Reading the interface of a minibinder for the Synaptotagmin-10 C2 domain

The starting design is an 87-residue minibinder that lays two helices against the C2 domain of human Synaptotagmin-10. All structures here are computed, and each binding outcome is predicted from the modeled interface rather than measured.

Target sequence: ICGKLNFTLQYDYENELLVVKIIKALDLPAKDFTGTSDPYVKMYLLPDRKKKFQTRVHRKTLNPLFDETFQFPVAYDQLSNRKLHFSVYDFDRFSRHDMIGEVILDNLFEVSDLSREATVWK

Starting design: QPPPYTLYSTNFDIFDALEDGLISARVADDMFAYLRTFYENDDFKAFREFLNLLREQAERVGGVIAEFYERAVALYERLKAEYEAAQ

A model of the two together, with the target as the first chain:
């Protein structure tokens, strides 16, 4: 069982930013026997792991609507060396969070205003 | 203005420390268990046990873990004061 993560990527040439909008996820697998999850998305522009972002947690949903935008400072000519990594976690208030899935994107060189869907896979 | 540091915030600090390899899974699980006991029972002794464990990690690792410890101590003092005022 796999879900989908819907997002957009855009490069802001003027400010040298990779602009990432996390729109929503669809049909996320439940990671426990409750039949639901509390999902959030954490992201990095690898290989740098110090600059990271995450969405808010959405409670008790397998179809979260995030609608959050994040900006990674990066020069355009460096995009070929970078990979965008999304991890989808199931939040737990008092235990380790379980990874529901992840998306790794390379080939960021020709980023444009495209709505994309990626299979969230574990 | 940064958002206030809360018990909710400690959860992400623990998990981030684990994911960054700064603390072990066993240590993270123990921290979560102490904070659960505090949350469920208003058991400030359990919070202090969490602080003792975090202090040991802060002394070992330094850096971001020491900063986490300072925020956690401040949270403890605030929550304790609020609890005592409500008695």
């Amino acid at each position: 069982i796999c879900g989908k993560l819907n997002f957009t990527l855009q490069y802001d040439y003027e400010n040298e930013l990779l602009v990432v909008k996390i729109i929503k996820a669809l049909d996320l697998p439940a990671k426990d026997f409750t039949g639901t999850s509390d999902p959030y998305v954490k992201m990095y522009l690898l290989p740098d792991r110090k600059k990271k972002f995450q969405t808010r947690v959405h409670r008790k949903t397998l179809n979260p609507l995030f609608d959050e935008t994040f900006q990674f400072p990066v020069a355009y000519d460096q995009l070929s060396n970078r990979k965008l990594h999304f991890s989808v976690y199931d939040f737990d208030r008092f235990s380790r969070h379980d990874m529901i899935g992840e998306v790794i994107l390379d080939n960021l060189f020709e980023v444009s205003d495209l709505s994309r869907e990626a299979t969230v896979w574990k | 203005q940064p958002p206030p540091y809360t018990l909710y915030s400690t959860n992400f600090d623990i998990f981030d420390a684990l994911e960054d390899g700064l603390i072990s899974a066993r240590v993270a699980d123990d921290m979560f268990a102490y904070l659960r006991t505090f949350y469920e029972n208003d058991d400030f002794k359990a919070f202090r046990e969490f602080l003792n464990l975090l202090r040991e990690q802060a002394e070992r690792v330094g850096g971001v873990i020491a900063e986490f410890y300072e925020r956690a101590v401040a949270l403890y003092e605030r929550l304790k004061a609020e609890y005592e005022a409500a008695q």

The binder's first helix crosses the target's strands and neighboring loops, with F12 and F15 resting on a largely aromatic surface and D16 and D20 pairing with target lysines. The second helix runs beside the target loop that carries R93, F94, S95 and R96. This design is the first baseline, and a variant replaces the baseline only when it is predicted to bind better.

Binder R36, on the second helix, rests against target F94. What does R36I do?

Prediction: Predicted affinity falls sharply, and the baseline stands. The variant has no reliable placement on the target, so its contacts cannot be read. Isoleucine is hydrophobic, but it is short and branched near the backbone, and may lack the reach to lie along the F94 ring.

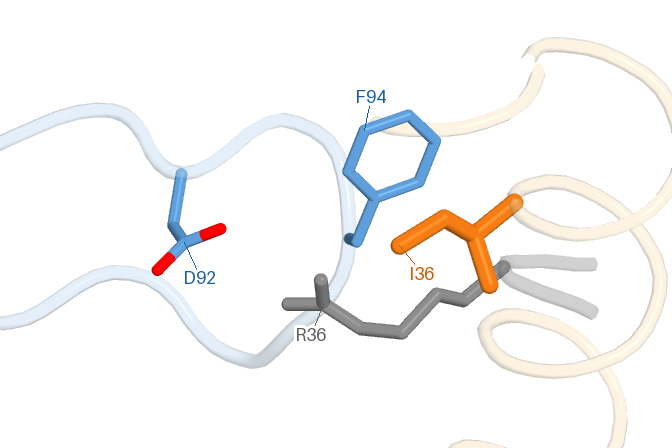
R36I near target D92 and F94, with the old side chain in gray, the new one in orange and target residues in blue. Dashes in these pictures mark polar contacts in a single prediction; only those that persist from model to model count as bonds in the text.

Binder L7, on the first helix, only grazes target R93. What happens when L7D is combined with R36I, which again replaces the arginine beside target F94?

Prediction: The pair is computed to be strongly unfavorable, and the binding arrangement is again uncertain. An aspartate might attract target R93, but it does not rescue the design. Since R36I is so damaging alone, this variant says little about L7D itself.

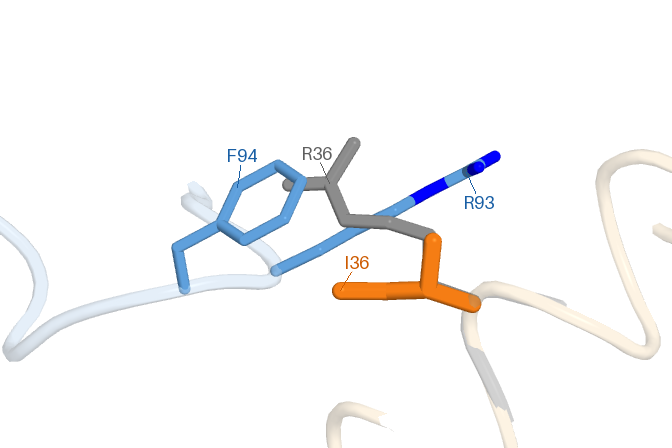
R36I beside target R93 and F94, with the old binder overlaid on the new pose.

On the first helix, binder D16 forms salt bridges with target K42 and K52. How does D16Y fare?

Prediction: It is predicted to impair binding, though with some doubt, and is not kept. The tyrosine lies against target K42, K52 and Q54 and hydrogen bonds to Q54, while binder E19 picks up a salt bridge with K42. These contacts may not make up for removing a negative charge from between the lysines.

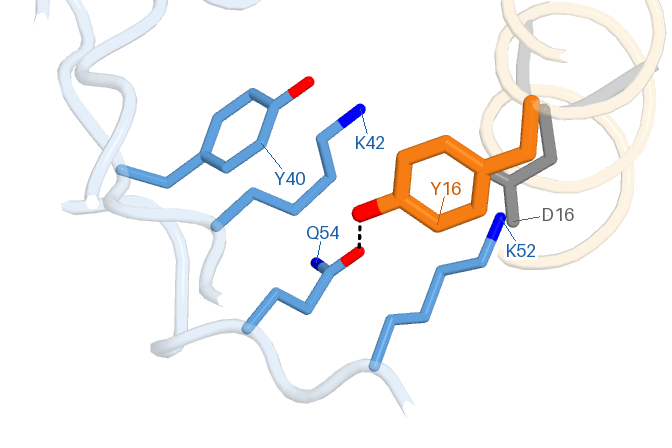
D16Y among target Y40, K42, K52 and Q54.

Binder F32, on the second helix, lies along target F94, S95 and R96. What follows from enlarging its ring with F32W?

Prediction: The substitution is predicted to be deleterious. Tryptophan touches the same loop residues, and binder Y8 gains hydrogen bonds to target R59 and R93, but binder D29 loses its salt bridge with target R96. The bulkier ring may shift how the loop sits against the helix.

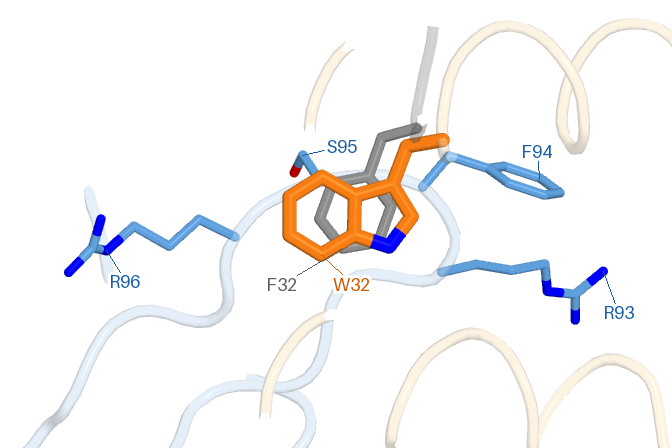
F32W against target R93, F94, S95 and R96.

From the first helix, binder F12 nestles among target Y40, Q54, V57, F91 and H97. What is the effect of F12M, which keeps the position hydrophobic?

Prediction: Predicted affinity falls a long way. Methionine keeps the other neighbors but no longer reaches target V57. Binder Y8 gains contacts with target V57 and R59, while binder D16 loses its salt bridge with target K52. A flexible chain probably fills this site less well than a broad, flat ring.

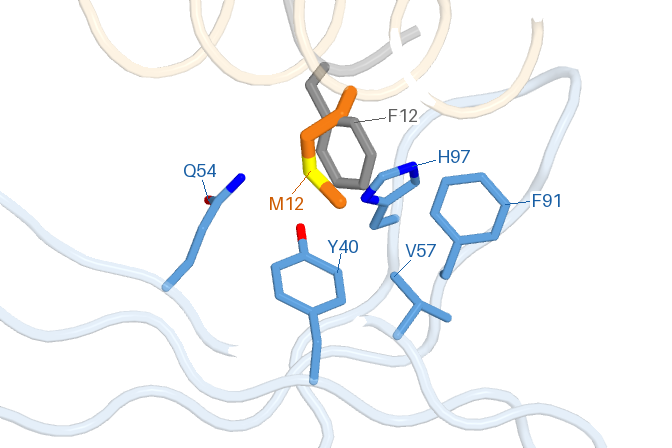
F12M surrounded by target Y40, Q54, V57, F91 and H97.

Binder D29, on the second helix, makes a salt bridge with target R96. How does the interface respond to D29S?

Prediction: This variant is computed to be unfavorable. Serine makes no lasting contact with the target. Binder F32 also loses touch with R96, and binder E19 loses its hydrogen bond to target Y89. The aspartate may therefore help hold R96 in position as well as balance its charge.

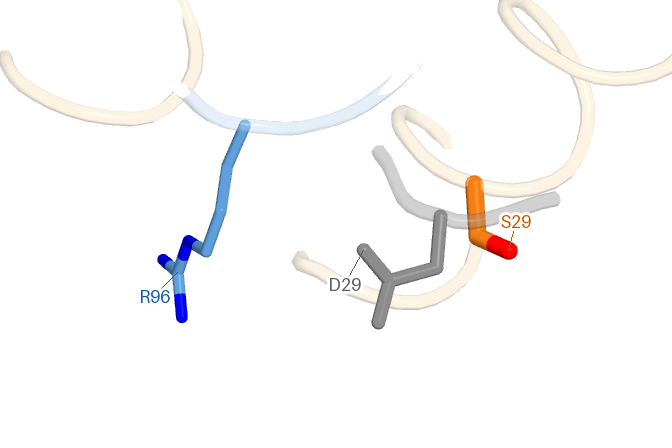
D29S and target R96.

Back on the first helix, F12Y adds a hydroxyl to the binder ring that sits among target Y40, Q54, V57, F91 and H97. What comes of it?

Prediction: It is predicted to impair binding severely. No dependable bound arrangement emerges, so contacts cannot explain the result. The site may have neither room nor a hydrogen-bond partner for the hydroxyl. Together with F12M, this suggests a close fit to phenylalanine.

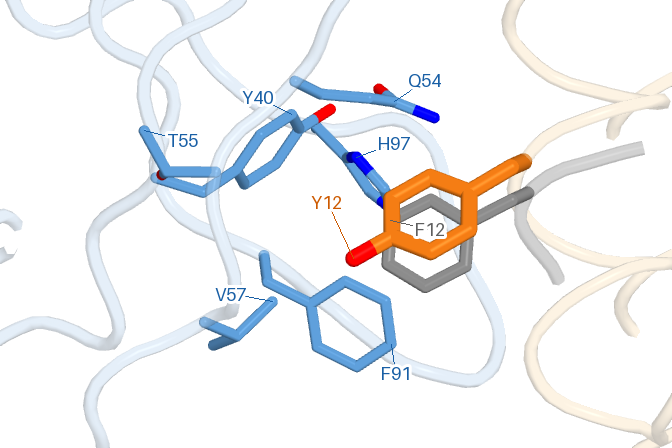
F12Y with target Y40, Q54, T55, V57, F91 and H97.

The baseline is still the starting design, with binder R36 against target F94. What does R36K, an exchange of one long, positive side chain for another, bring?

Prediction: Predicted affinity rises, and this variant becomes the baseline. Lysine still rests on F94, and the only change elsewhere is the loss of the salt bridge between binder D16 and target K52, so the contacts do not explain the gain. The contrast with isoleucine suggests that length, flexibility or positive charge matters here.

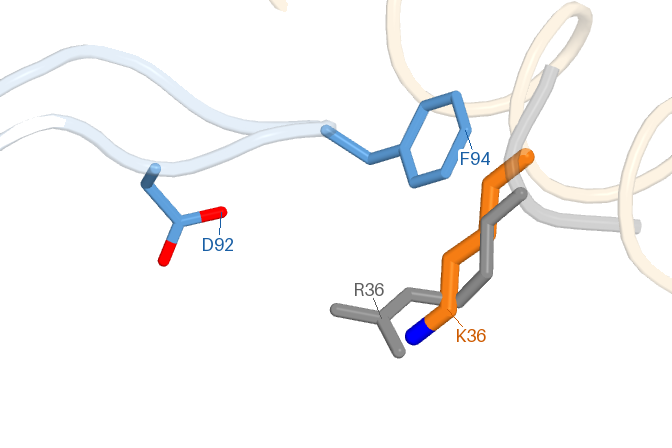
R36K near target D92 and F94.

Binder N11, on the first helix, touches target F91 and hydrogen bonds to H97 and to the backbone of D92 and R93. What happens when N11S comes with K36R, which returns arginine to the position beside target F94?

Prediction: The combination is predicted to improve binding and becomes the baseline. Serine keeps the asparagine's hydrogen bonds and lies against target F91 and R93. Binder R36 rests on F94, and binder Y39 gains a hydrogen bond to R93. This variant differs from the starting design only by N11S, so serine accounts for the advance over the start. Its smaller side chain may let the target loop settle more comfortably.

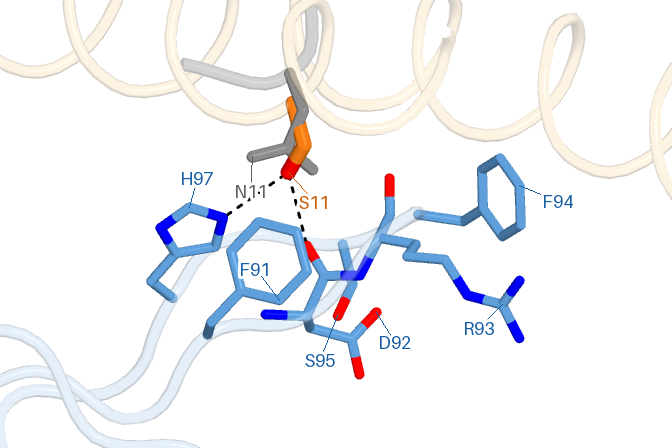
N11S beside target F91, D92, R93, F94, S95 and H97.

With S11 carried forward, binder F32 still contacts target F94, S95 and R96. How does F32Y compare?

Prediction: It is predicted to be neutral, so F32 stays. Tyrosine keeps those contacts and also reaches target R93, while binder Y8 gains a hydrogen bond to target R59. Unlike position 12, this position seems to have room for a hydroxyl, though the added contacts bring no clear advantage.

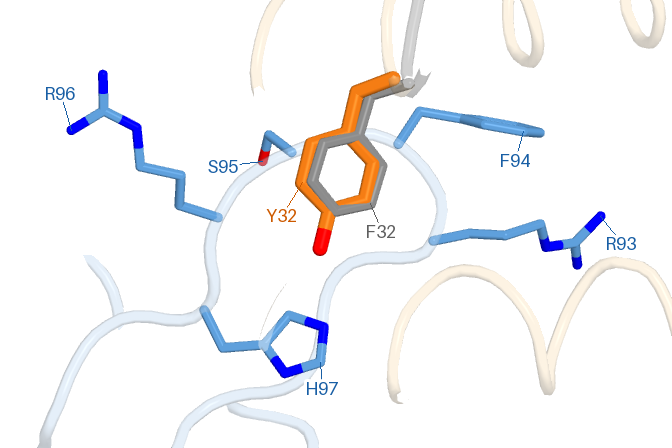
F32Y alongside target R93, F94, S95, R96 and H97.

Binder Y39, on the second helix, leans on target R93 and F94 and hydrogen bonds to R93. What does Y39E do?

Prediction: Predicted affinity is about unchanged, and Y39 is retained. Glutamate forms a salt bridge with R93 and still touches F94. Elsewhere, binder Y8 and R36 gain hydrogen bonds to the target backbone and binder D16 pairs with target K52 again, while binder L7 loses contact with F94. The new polar interactions may roughly offset the lost packing.

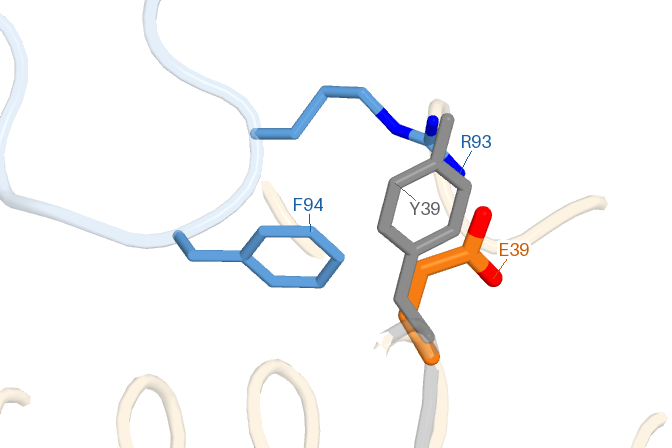
Y39E next to target R93 and F94.

Binder F15, on the first helix, sits against target Y89, R96 and H97, while binder F32 lines target F94, S95 and R96. What results from F15Q and F32R together?

Prediction: The pair is predicted to be highly deleterious. Glutamine touches H97 and hydrogen bonds to its backbone, but does not contact Y89 or R96. Arginine keeps the neighbors of F32, yet the salt bridges from binder D29 to target R96 and from binder D20 to target K52 disappear. Lost aromatic packing and a positive charge near R96 are both plausible causes, and this variant cannot separate them.

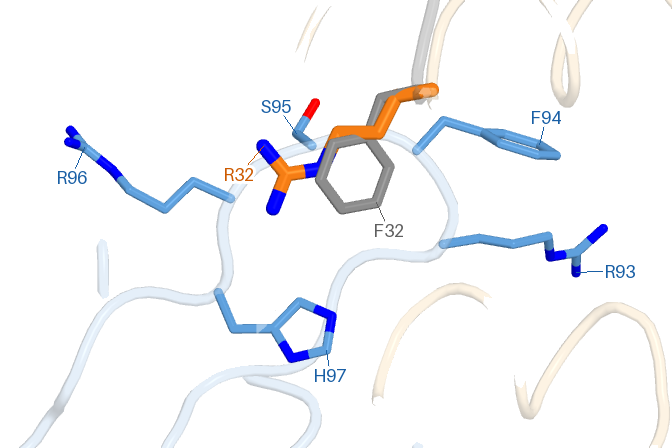
F32R with target R93, F94, S95, R96 and H97.

What about F32T alone, which puts a small polar side chain where the binder's ring meets target F94, S95 and R96?

Prediction: Predicted affinity falls steeply. Threonine reaches only F94, and binder L7 and L35 both lose contact with that residue. With tyrosine tolerated and tryptophan unfavorable, position 32 appears to need a ring about the size of phenylalanine's to span the loop.

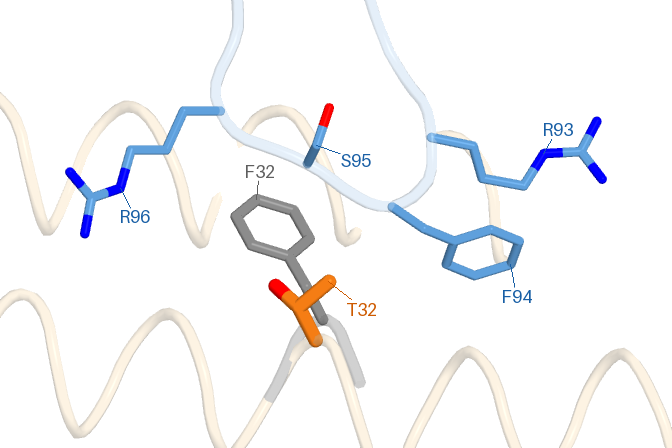
F32T facing target R93, F94, S95 and R96.

In the baseline, binder Y8 on the first helix lies against target R59, F91 and R93. How does Y8D fare?

Prediction: It is predicted to be slightly beneficial and is carried forward. Aspartate forms salt bridges with R59 and R93 while still touching F91. Binder L7 gains contact with R93, and binder Y39 loses its hydrogen bond to it. A negative charge probably suits the flanking arginines, although giving up the ring may limit the gain.

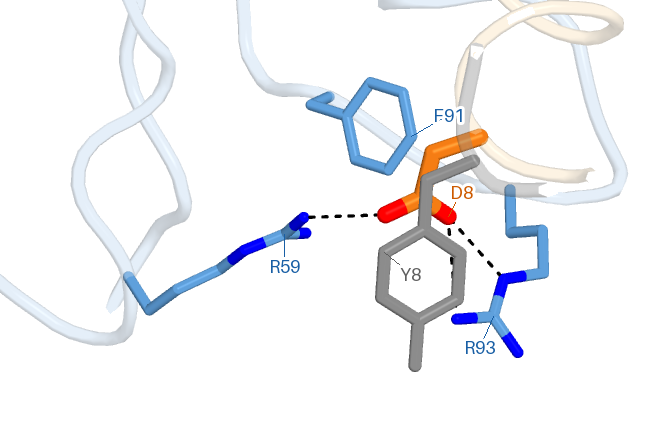
Y8D among target R59, F91 and R93.

The best design overall carries Y8D and N11S, and its predicted binding is far better than that of the starting design, with a confidently modeled interface.

Final design: QPPPYTLDSTSFDIFDALEDGLISARVADDMFAYLRTFYENDDFKAFREFLNLLREQAERVGGVIAEFYERAVALYERLKAEYEAAQ

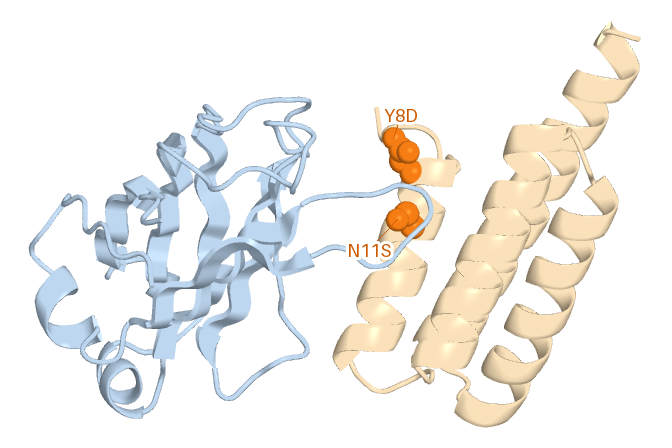
The whole final complex, with the target in pale blue, the binder in pale orange and the side chains changed by Y8D and N11S as orange spheres.

For this target, the predictions favor an aromatic center bordered by acidic side chains. Binder position 12 does best with phenylalanine against target Y40, V57 and F91, and position 32 with phenylalanine or tyrosine along the target loop from F94 to R96. Binder F15 probably belongs to this center too, though it is never changed alone. Serine at position 11 suits the backbone of target D92 and R93, and arginine or lysine at position 36 suits target F94.

Around that center, the predictions favor aspartate at binder position 29 opposite target R96, probably at 16 near target K42, and slightly at 8 between target R59 and R93. Position 39 accepts either tyrosine or glutamate. The choices to avoid, by these predictions, are methionine or tyrosine at 12, threonine or tryptophan at 32, isoleucine at 36, serine at 29, the pairing of F15Q with F32R, and probably tyrosine at 16.